A histidine on a β-strand, with an aspartate just before it and a phenylalanine two residues after, marks the binding site on a GNAT family acetyltransferase from Enterococcus cecorum. A 68-residue minibinder lays two helices against this surface. All structures and binding outcomes here are computed predictions; none comes from an experiment.

Target sequence: MTVTEEELLAQGYRKYTGEKVDIYYNRNICEHVSNCVRGNPQVFEVGRKPWILSDNGEAQEVMRVVNTCTTGALKYVYKGENEMEFRLEENRFALLDGDKEIGEMTWSLGDSQIMIIDHTFVDPGYRGQGLAEQLVAHGVAFAREHHYQVIPLCPFAKKEFSQKSEYQDVLRK

Starting binder sequence: MLKEVLFLIKIYYRIAKKFYRRYKRAKAKKNPAREKEYYKQYIYYSRELYETILIYIYLLKLRRKRQQ

A model of the two together, with the target as the first chain:
Amino acid sequence: MTVTEEELLAQGYRKYTGEKVDIYYNRNICEHVSNCVRGNPQVFEVGRKPWILSDNGEAQEVMRVVNTCTTGALKYVYKGENEMEFRLEENRFALLDGDKEIGEMTWSLGDSQIMIIDHTFVDPGYRGQGLAEQLVAHGVAFAREHHYQVIPLCPFAKKEFSQKSEYQDVLRK
Amino acid sequence: MLKEVLFLIKIYYRIAKKFYRRYKRAKAKKNPAREKEYYKQYIYYSRELYETILIYIYLLKLRRKRQQ
Repeated sequence: MTVTEEELLAQGYRKYTGEKVDIYYNRNICEHVSNCVRGNPQVFEVGRKPWILSDNGEAQEVMRVVNTCTTGALKYVYKGENEMEFRLEENRFALLDGDKEIGEMTWSLGDSQIMIIDHTFVDPGYRGQGLAEQLVAHGVAFAREHHYQVIPLCPFAKKEFSQKSEYQDVLRK
Repeated sequence: MLKEVLFLIKIYYRIAKKFYRRYKRAKAKKNPAREKEYYKQYIYYSRELYETILIYIYLLKLRRKRQQ
């Protein structure tokens, strides 16, 4: 059950469906600040039917513009996770959004079965979505599969290993 | 203990060197976002290396004190 959509429709929001992002608009709350139209006029165009076309913009940009609405007249529901890829390469996982590399987790190999996580990075525009956590999780799964003991040297990996009991099976002491 | 600290010194040195090379490559390819990120990593691991060397020196001094 998604309480968010039912509540939005009950509150008078109209749904504008997109492939990755659904946008909900409530005319009764809108104070015509125009941040949406100025933010992305291809997505939000006065006079067009429908005036909101979510797919005319990149999903991340659409969500950013919706978040600039100060009255709450615009809301969104993100549905797209299909194009994020965690690609195993030599001593790293590359994080891809379609064709664009937006992050990585890298390691160095030590002596006999030691995997040293030395860098975890996600482009600033993609932060806050749990992607760096997923990068480390892929590294842990790789370590389990290949029987590595992990030394988490990068600050992010140190934090993850300090907070997650489920990573302790691969942690080098 | 001295062996484990020495192991970390070797590891920090290798990783700092790796990120310095990546920084130089990113600079040559005119990729300022990666250039900046890899330089930050080089500095971070260089500081870790320096601090670990100080620990090693302290432990050597402590060992010599016990032998007296």

The binder's first helix reaches target residues Ile116, Asp118, His119, Ile151 and Leu153. Its second runs from the target's Glu101 and Glu104, past His119, to Pro155. Each mutant is compared with the parent, the best design so far.

## Histidine at position 19

Phe19His, in the binder's first helix, is predicted to be neutral. The phenylalanine rests against the target's Asp118 and His119. Histidine keeps the His119 contact and hydrogen-bonds to Asp118, while binder Lys18 gains a bond to the target's Trp107 backbone. A polar ring apparently serves as well as a nonpolar one. The parent is retained.

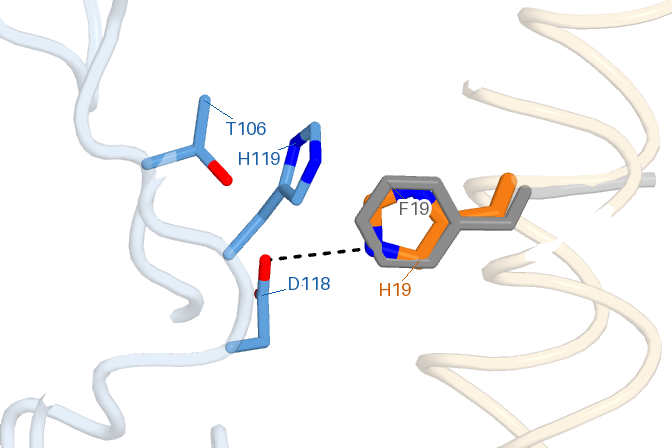
Phe19His beside target Thr106, Asp118 and His119, with the old side chain in gray, the new one in orange and target residues in blue. These views use one predicted model apiece and draw its polar contacts as dashes; the text counts only contacts that most of the models share.

## Leucine at position 19

Phe19Leu is a poorer predicted binder. Leucine makes no lasting contact with the target, and binder Glu37 loses its hydrogen bond to target His119. Since histidine is tolerated, a flat ring probably fits here better than a branched aliphatic chain. Phe19 stays.

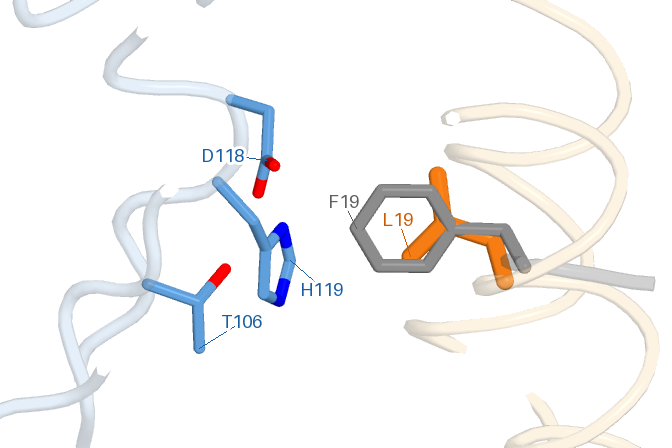
Phe19Leu with target Thr106, Asp118 and His119.

## Valine at position 11

Ile11Val leaves predicted binding essentially unchanged. Both side chains sit against the target's Ile116 from the first helix, so isoleucine's extra carbon seems to add little. The substitution is not carried forward.

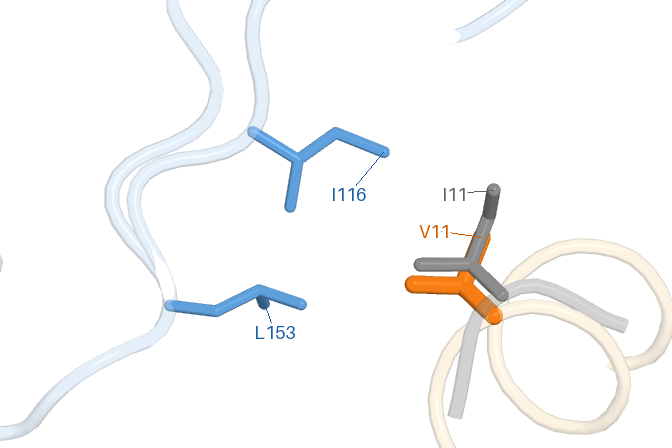
Ile11Val near target Ile116 and Leu153.

## Asparagine at position 45

Tyr45Asn, in the second helix, is predicted to be deleterious. The tyrosine lies against the target's Asp118 and Leu153 and hydrogen-bonds to the backbone of Asp118 and Cys154. Asparagine keeps none of these contacts, and binder Phe19 also loses touch with Asp118. An amide can form hydrogen bonds, but this one is probably too short to reach the partners. The parent stands.

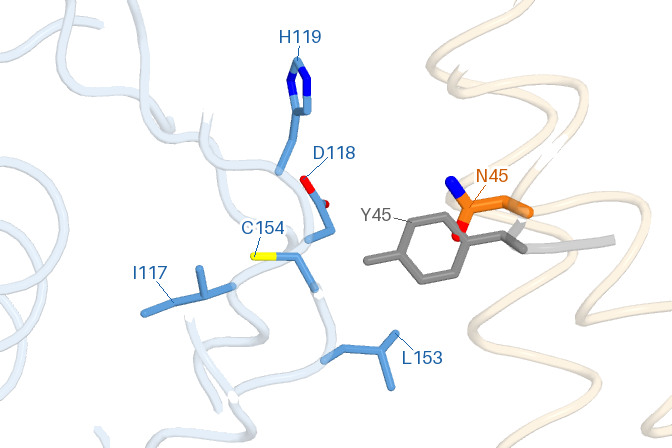
Tyr45Asn with target Asp118, Leu153 and Cys154.

## Positions 7, 12 and 45

Phe7Ile/Tyr12Leu/Tyr45Ala is a much poorer predicted binder. Leu12 preserves the contact with target Leu153, but Ile7 gives up target Ile151 and Ala45 loses every interaction of the tyrosine. The binder's Arg22 and Glu37 also lose their bonds to Glu104 and His119, and new contacts from its Ile11 and Ile15 do not compensate. Removing Tyr45 is a likely cause, although the three effects cannot be separated. None is kept.

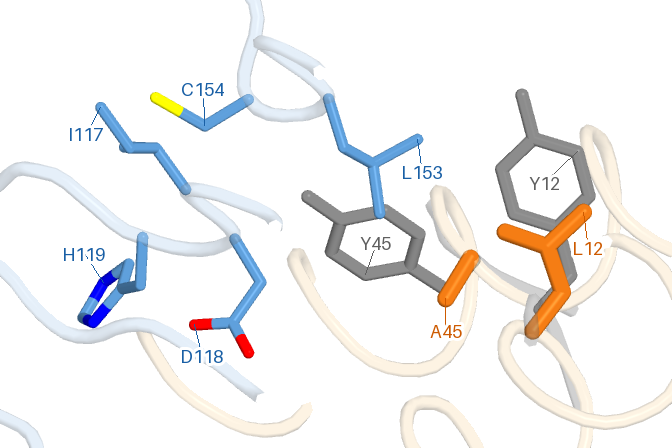
Tyr45Ala and Tyr12Leu with target Asp118, Leu153 and Cys154.

## Phenylalanine at position 37

Glu37Phe is predicted to be strongly deleterious. In the parent, this second-helix glutamate hydrogen-bonds to the target's His119 and lies against both His119 and Phe121. With phenylalanine, the model cannot place the binder reliably, so no new contacts can be read. The bulky, rigid ring may crowd the two target rings. The mutant is discarded.

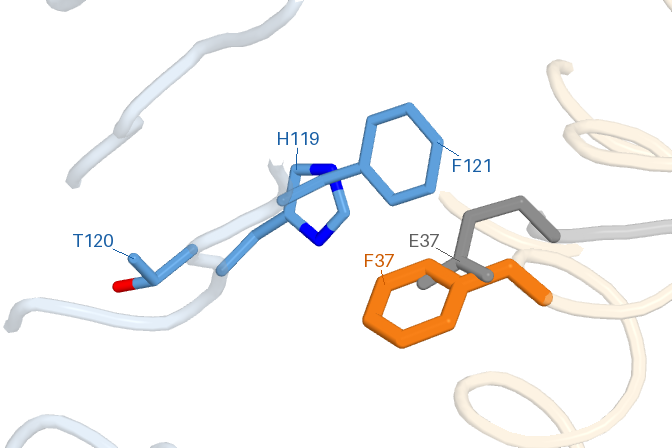
Glu37Phe with target His119, Thr120 and Phe121.

## Glutamine at position 45

Tyr45Gln gives a far poorer predicted binder. Glutamine only grazes the target's Asp118 and Leu153, without the tyrosine's backbone hydrogen bonds, and binder Tyr44 loses its contact with target Pro155. A longer, flexible amide evidently cannot replace a ring that fills the space and holds a polar group in position. Tyr45 remains.

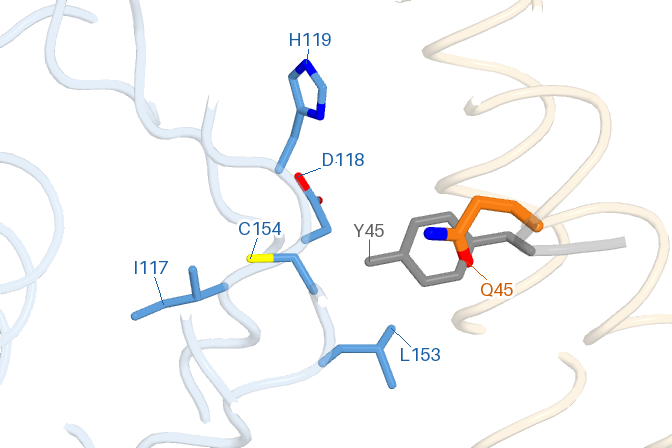
Tyr45Gln with target Asp118, Leu153 and Cys154.

## Proline at position 37

Glu37Pro is a better predicted binder. Proline rests against the target's Phe121 and gives up the glutamate's contacts with His119. One helical turn away, binder Gln41 now hydrogen-bonds to His119 and the Asp118 backbone, although the salt bridge from binder Arg22 to target Glu104 is lost.

Proline often disrupts helices, but here its compact ring may suit Phe121 while leaving room around His119. It also removes a negative charge facing an acidic surface. This mutant becomes the parent.

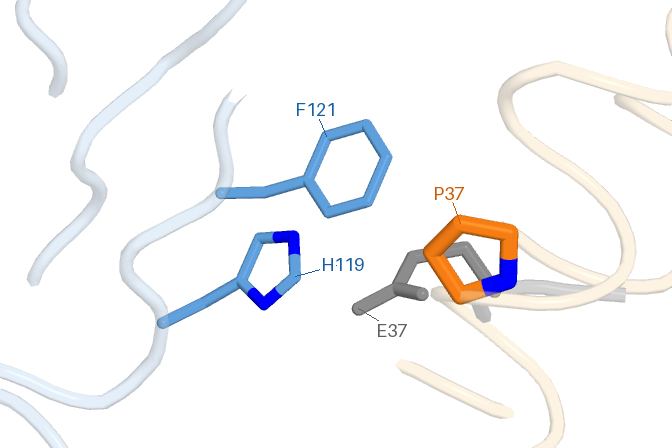
Glu37Pro with target His119 and Phe121.

## Glutamate at position 38

Tyr38Glu is predicted to be highly deleterious. The second-helix tyrosine hydrogen-bonds to the target's Glu104 and leans on Glu104 and His119. Its replacement puts one carboxylate near another, so repulsion probably compounds the loss of the ring. Binder Arg22 and Arg34 form salt bridges to Glu104, but Arg34 and Pro37 both lose target Phe121. The parent is kept.

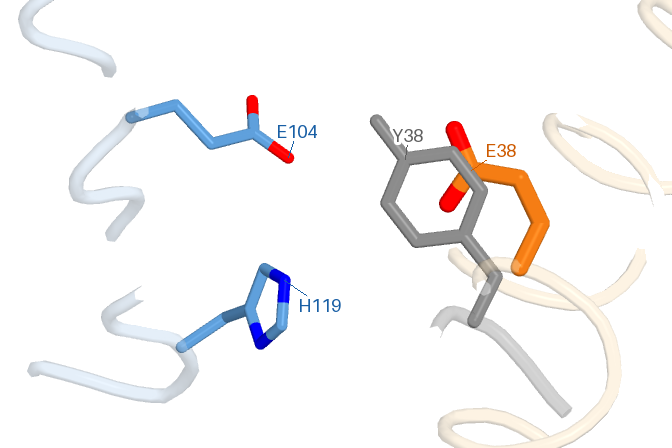
Tyr38Glu with target Glu104 and His119.

## Positions 18, 41 and 45

Lys18Glu/Gln41His/Tyr45Arg is a poorer predicted binder. Lys18, in the first helix, forms a salt bridge with target Asp118 and a hydrogen bond with Ser108; glutamate keeps neither. His41 still bonds to target His119 but not to the Asp118 backbone, and Arg45 retains only the Leu153 contact.

The binder shifts, gaining a salt bridge from its Arg14 to target Asp111 and losing one from its Glu4 to target Arg172. All three substitutions remove interactions with Asp118, so none can be blamed alone, and none is adopted.

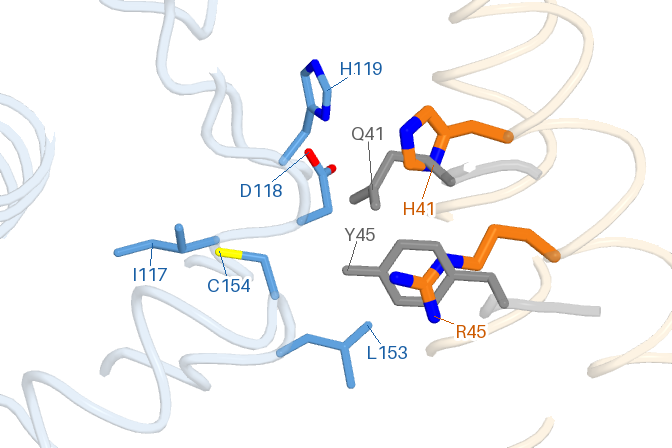
Tyr45Arg and Gln41His with target Asp118, His119, Leu153 and Cys154.

## Tyrosine at position 18

Lys18Tyr alone yields a much poorer predicted binder. Tyrosine merely brushes the target's Thr106, the bonds to Asp118 and Ser108 disappear, and binder Glu4 again loses target Arg172. Together with the previous mutant, this suggests that the position needs a long, positively charged side chain to pair with Asp118. Lys18 stays.

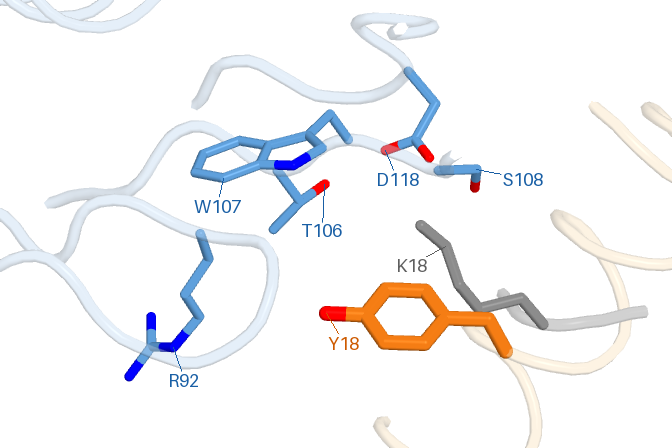
Lys18Tyr with target Thr106, Ser108 and Asp118.

## Positions 37, 38 and 41

Pro37Leu/Tyr38Phe/Gln41Glu is predicted to be roughly neutral. Leu37 touches both His119 and Phe121 of the target, and Glu41 keeps the hydrogen bond to His119 but not that to the Asp118 backbone. Phe38, lacking a hydroxyl, loses the bond to target Glu104 and makes only light contact.

Binder Arg22 regains its salt bridge to Glu104, though it also nears the positive charge of target Arg92. Gains and losses may cancel, so the individual substitutions need not be neutral. The parent is unchanged.

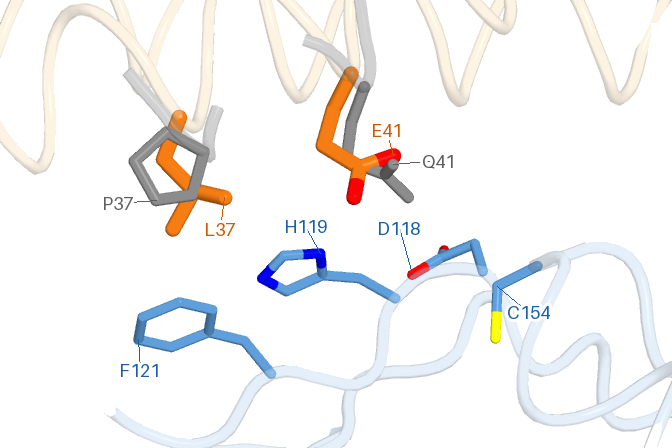
Gln41Glu and Pro37Leu with target Asp118, His119 and Phe121.

## Positions 22, 34 and 41

Arg22Lys/Arg34Tyr/Gln41Ser is predicted to be beneficial. Arg34, in the second helix, forms salt bridges with the target's Glu101 and Asp123 and touches Phe121. Tyr34 instead lies across Glu101, Gly103, Glu104 and Phe121, hydrogen-bonding to Glu101 and the Gly103 backbone. Glycine has no side chain, which leaves the strand open to a flat ring.

Ser41 keeps just the hydrogen bond to target His119. Position 22, only marginally in contact in this parent, makes no lasting contact as lysine. The tyrosine's broad footprint is a plausible source of the gain, but it is not tested alone. All three substitutions pass into the new parent.

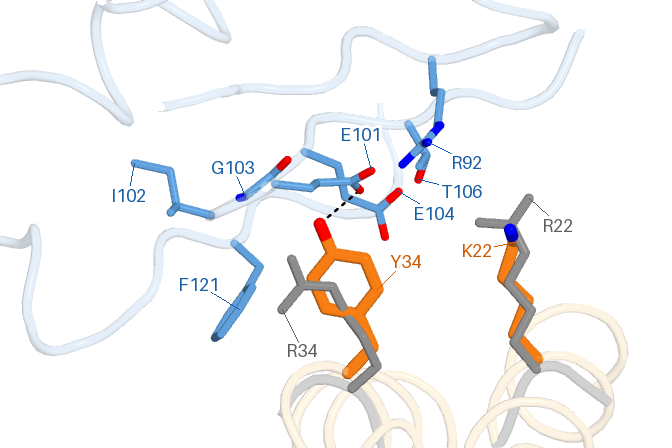
Arg34Tyr and Arg22Lys with target Glu101, Gly103, Glu104 and Phe121.

## Positions 7, 14 and 19

Phe7Glu/Arg14Gln/Phe19Lys is a far poorer predicted binder. Glu7 abandons the hydrophobic contact with target Ile151, and Gln14 loses a slight contact with Leu109. Lys19 preserves the contacts with Asp118 and His119, adding a salt bridge to Asp118 and a hydrogen bond to Thr106.

However, binder Lys18 loses its own bridge to Asp118, and Ser41 its bond to His119. The lysines may compete for one carboxylate, and losing the Phe7 ring may also contribute. The parent is retained.

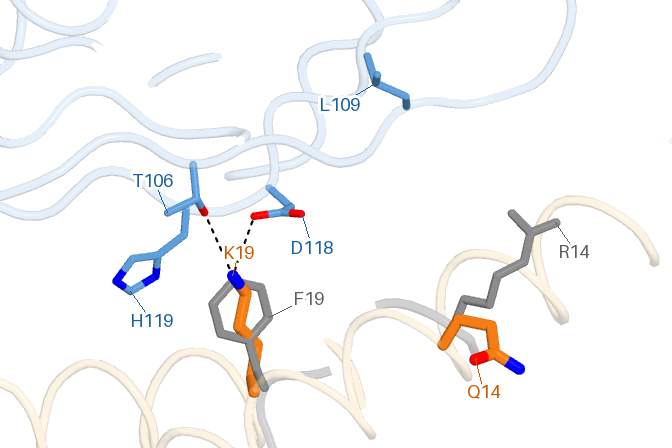
Phe19Lys and Arg14Gln with target Thr106, Leu109, Asp118 and His119.

## Tryptophan at position 45

Tyr45Trp is predicted to be severely deleterious. Tryptophan still lies against the target's Asp118 and Leu153 and bonds to the Asp118 backbone, but the bond to Cys154 is gone, and binder Phe7 leaves target Ile151. These changes only partly explain so large a loss. Aromatic character alone appears insufficient, and tyrosine's size and hydroxyl probably both matter. Tyr45 is kept.

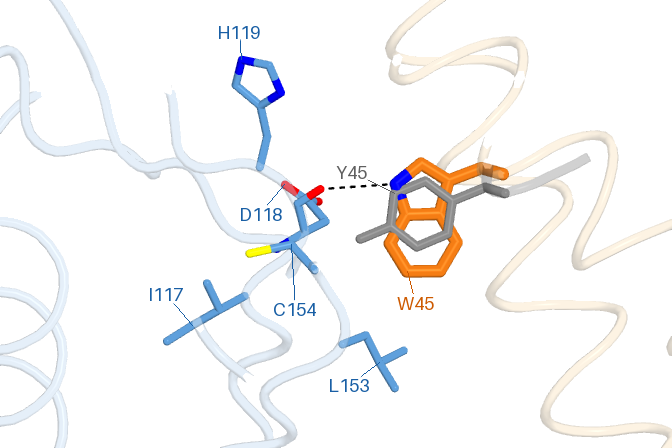
Tyr45Trp with target Asp118, Leu153 and Cys154.

## What the target asks of a binder

The best design is Arg22Lys/Arg34Tyr/Glu37Pro/Gln41Ser, a much better predicted binder than the starting sequence, with a confidently modelled interface.

Final binder sequence: MLKEVLFLIKIYYRIAKKFYRKYKRAKAKKNPAYEKPYYKSYIYYSRELYETILIYIYLLKLRRKRQQ

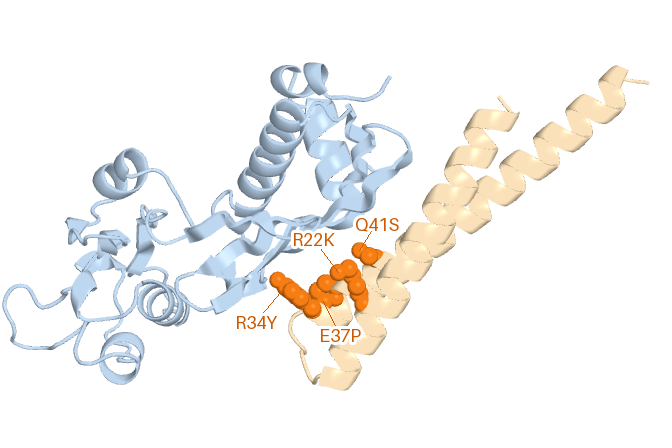
The final complex, with the target in pale blue, the binder in pale orange and the side chains that differ from the start as orange spheres.

The predictions favor a binder that surrounds the target's Asp118 and His119. They call for tyrosine at binder position 45, bonding to the Asp118 and Cys154 backbone, lysine at 18 to pair with Asp118, and a flat ring at 19. Along the second helix, they favor Tyr38 beside target Glu104, a compact proline at 37 against Phe121, and a hydrogen-bonding side chain at 41 for His119. Tyr34 over target Gly103 is supported as part of a combination.

Binder Phe7, Ile11, Tyr12 and Tyr44 add nonpolar contacts with the target's Ile151, Ile116, Leu153 and Pro155, respectively, and valine is tolerated at 11. The predictions argue against glutamate at 38, phenylalanine at 37, leucine at 19, loss of the positive charge at 18, and every replacement tried for Tyr45.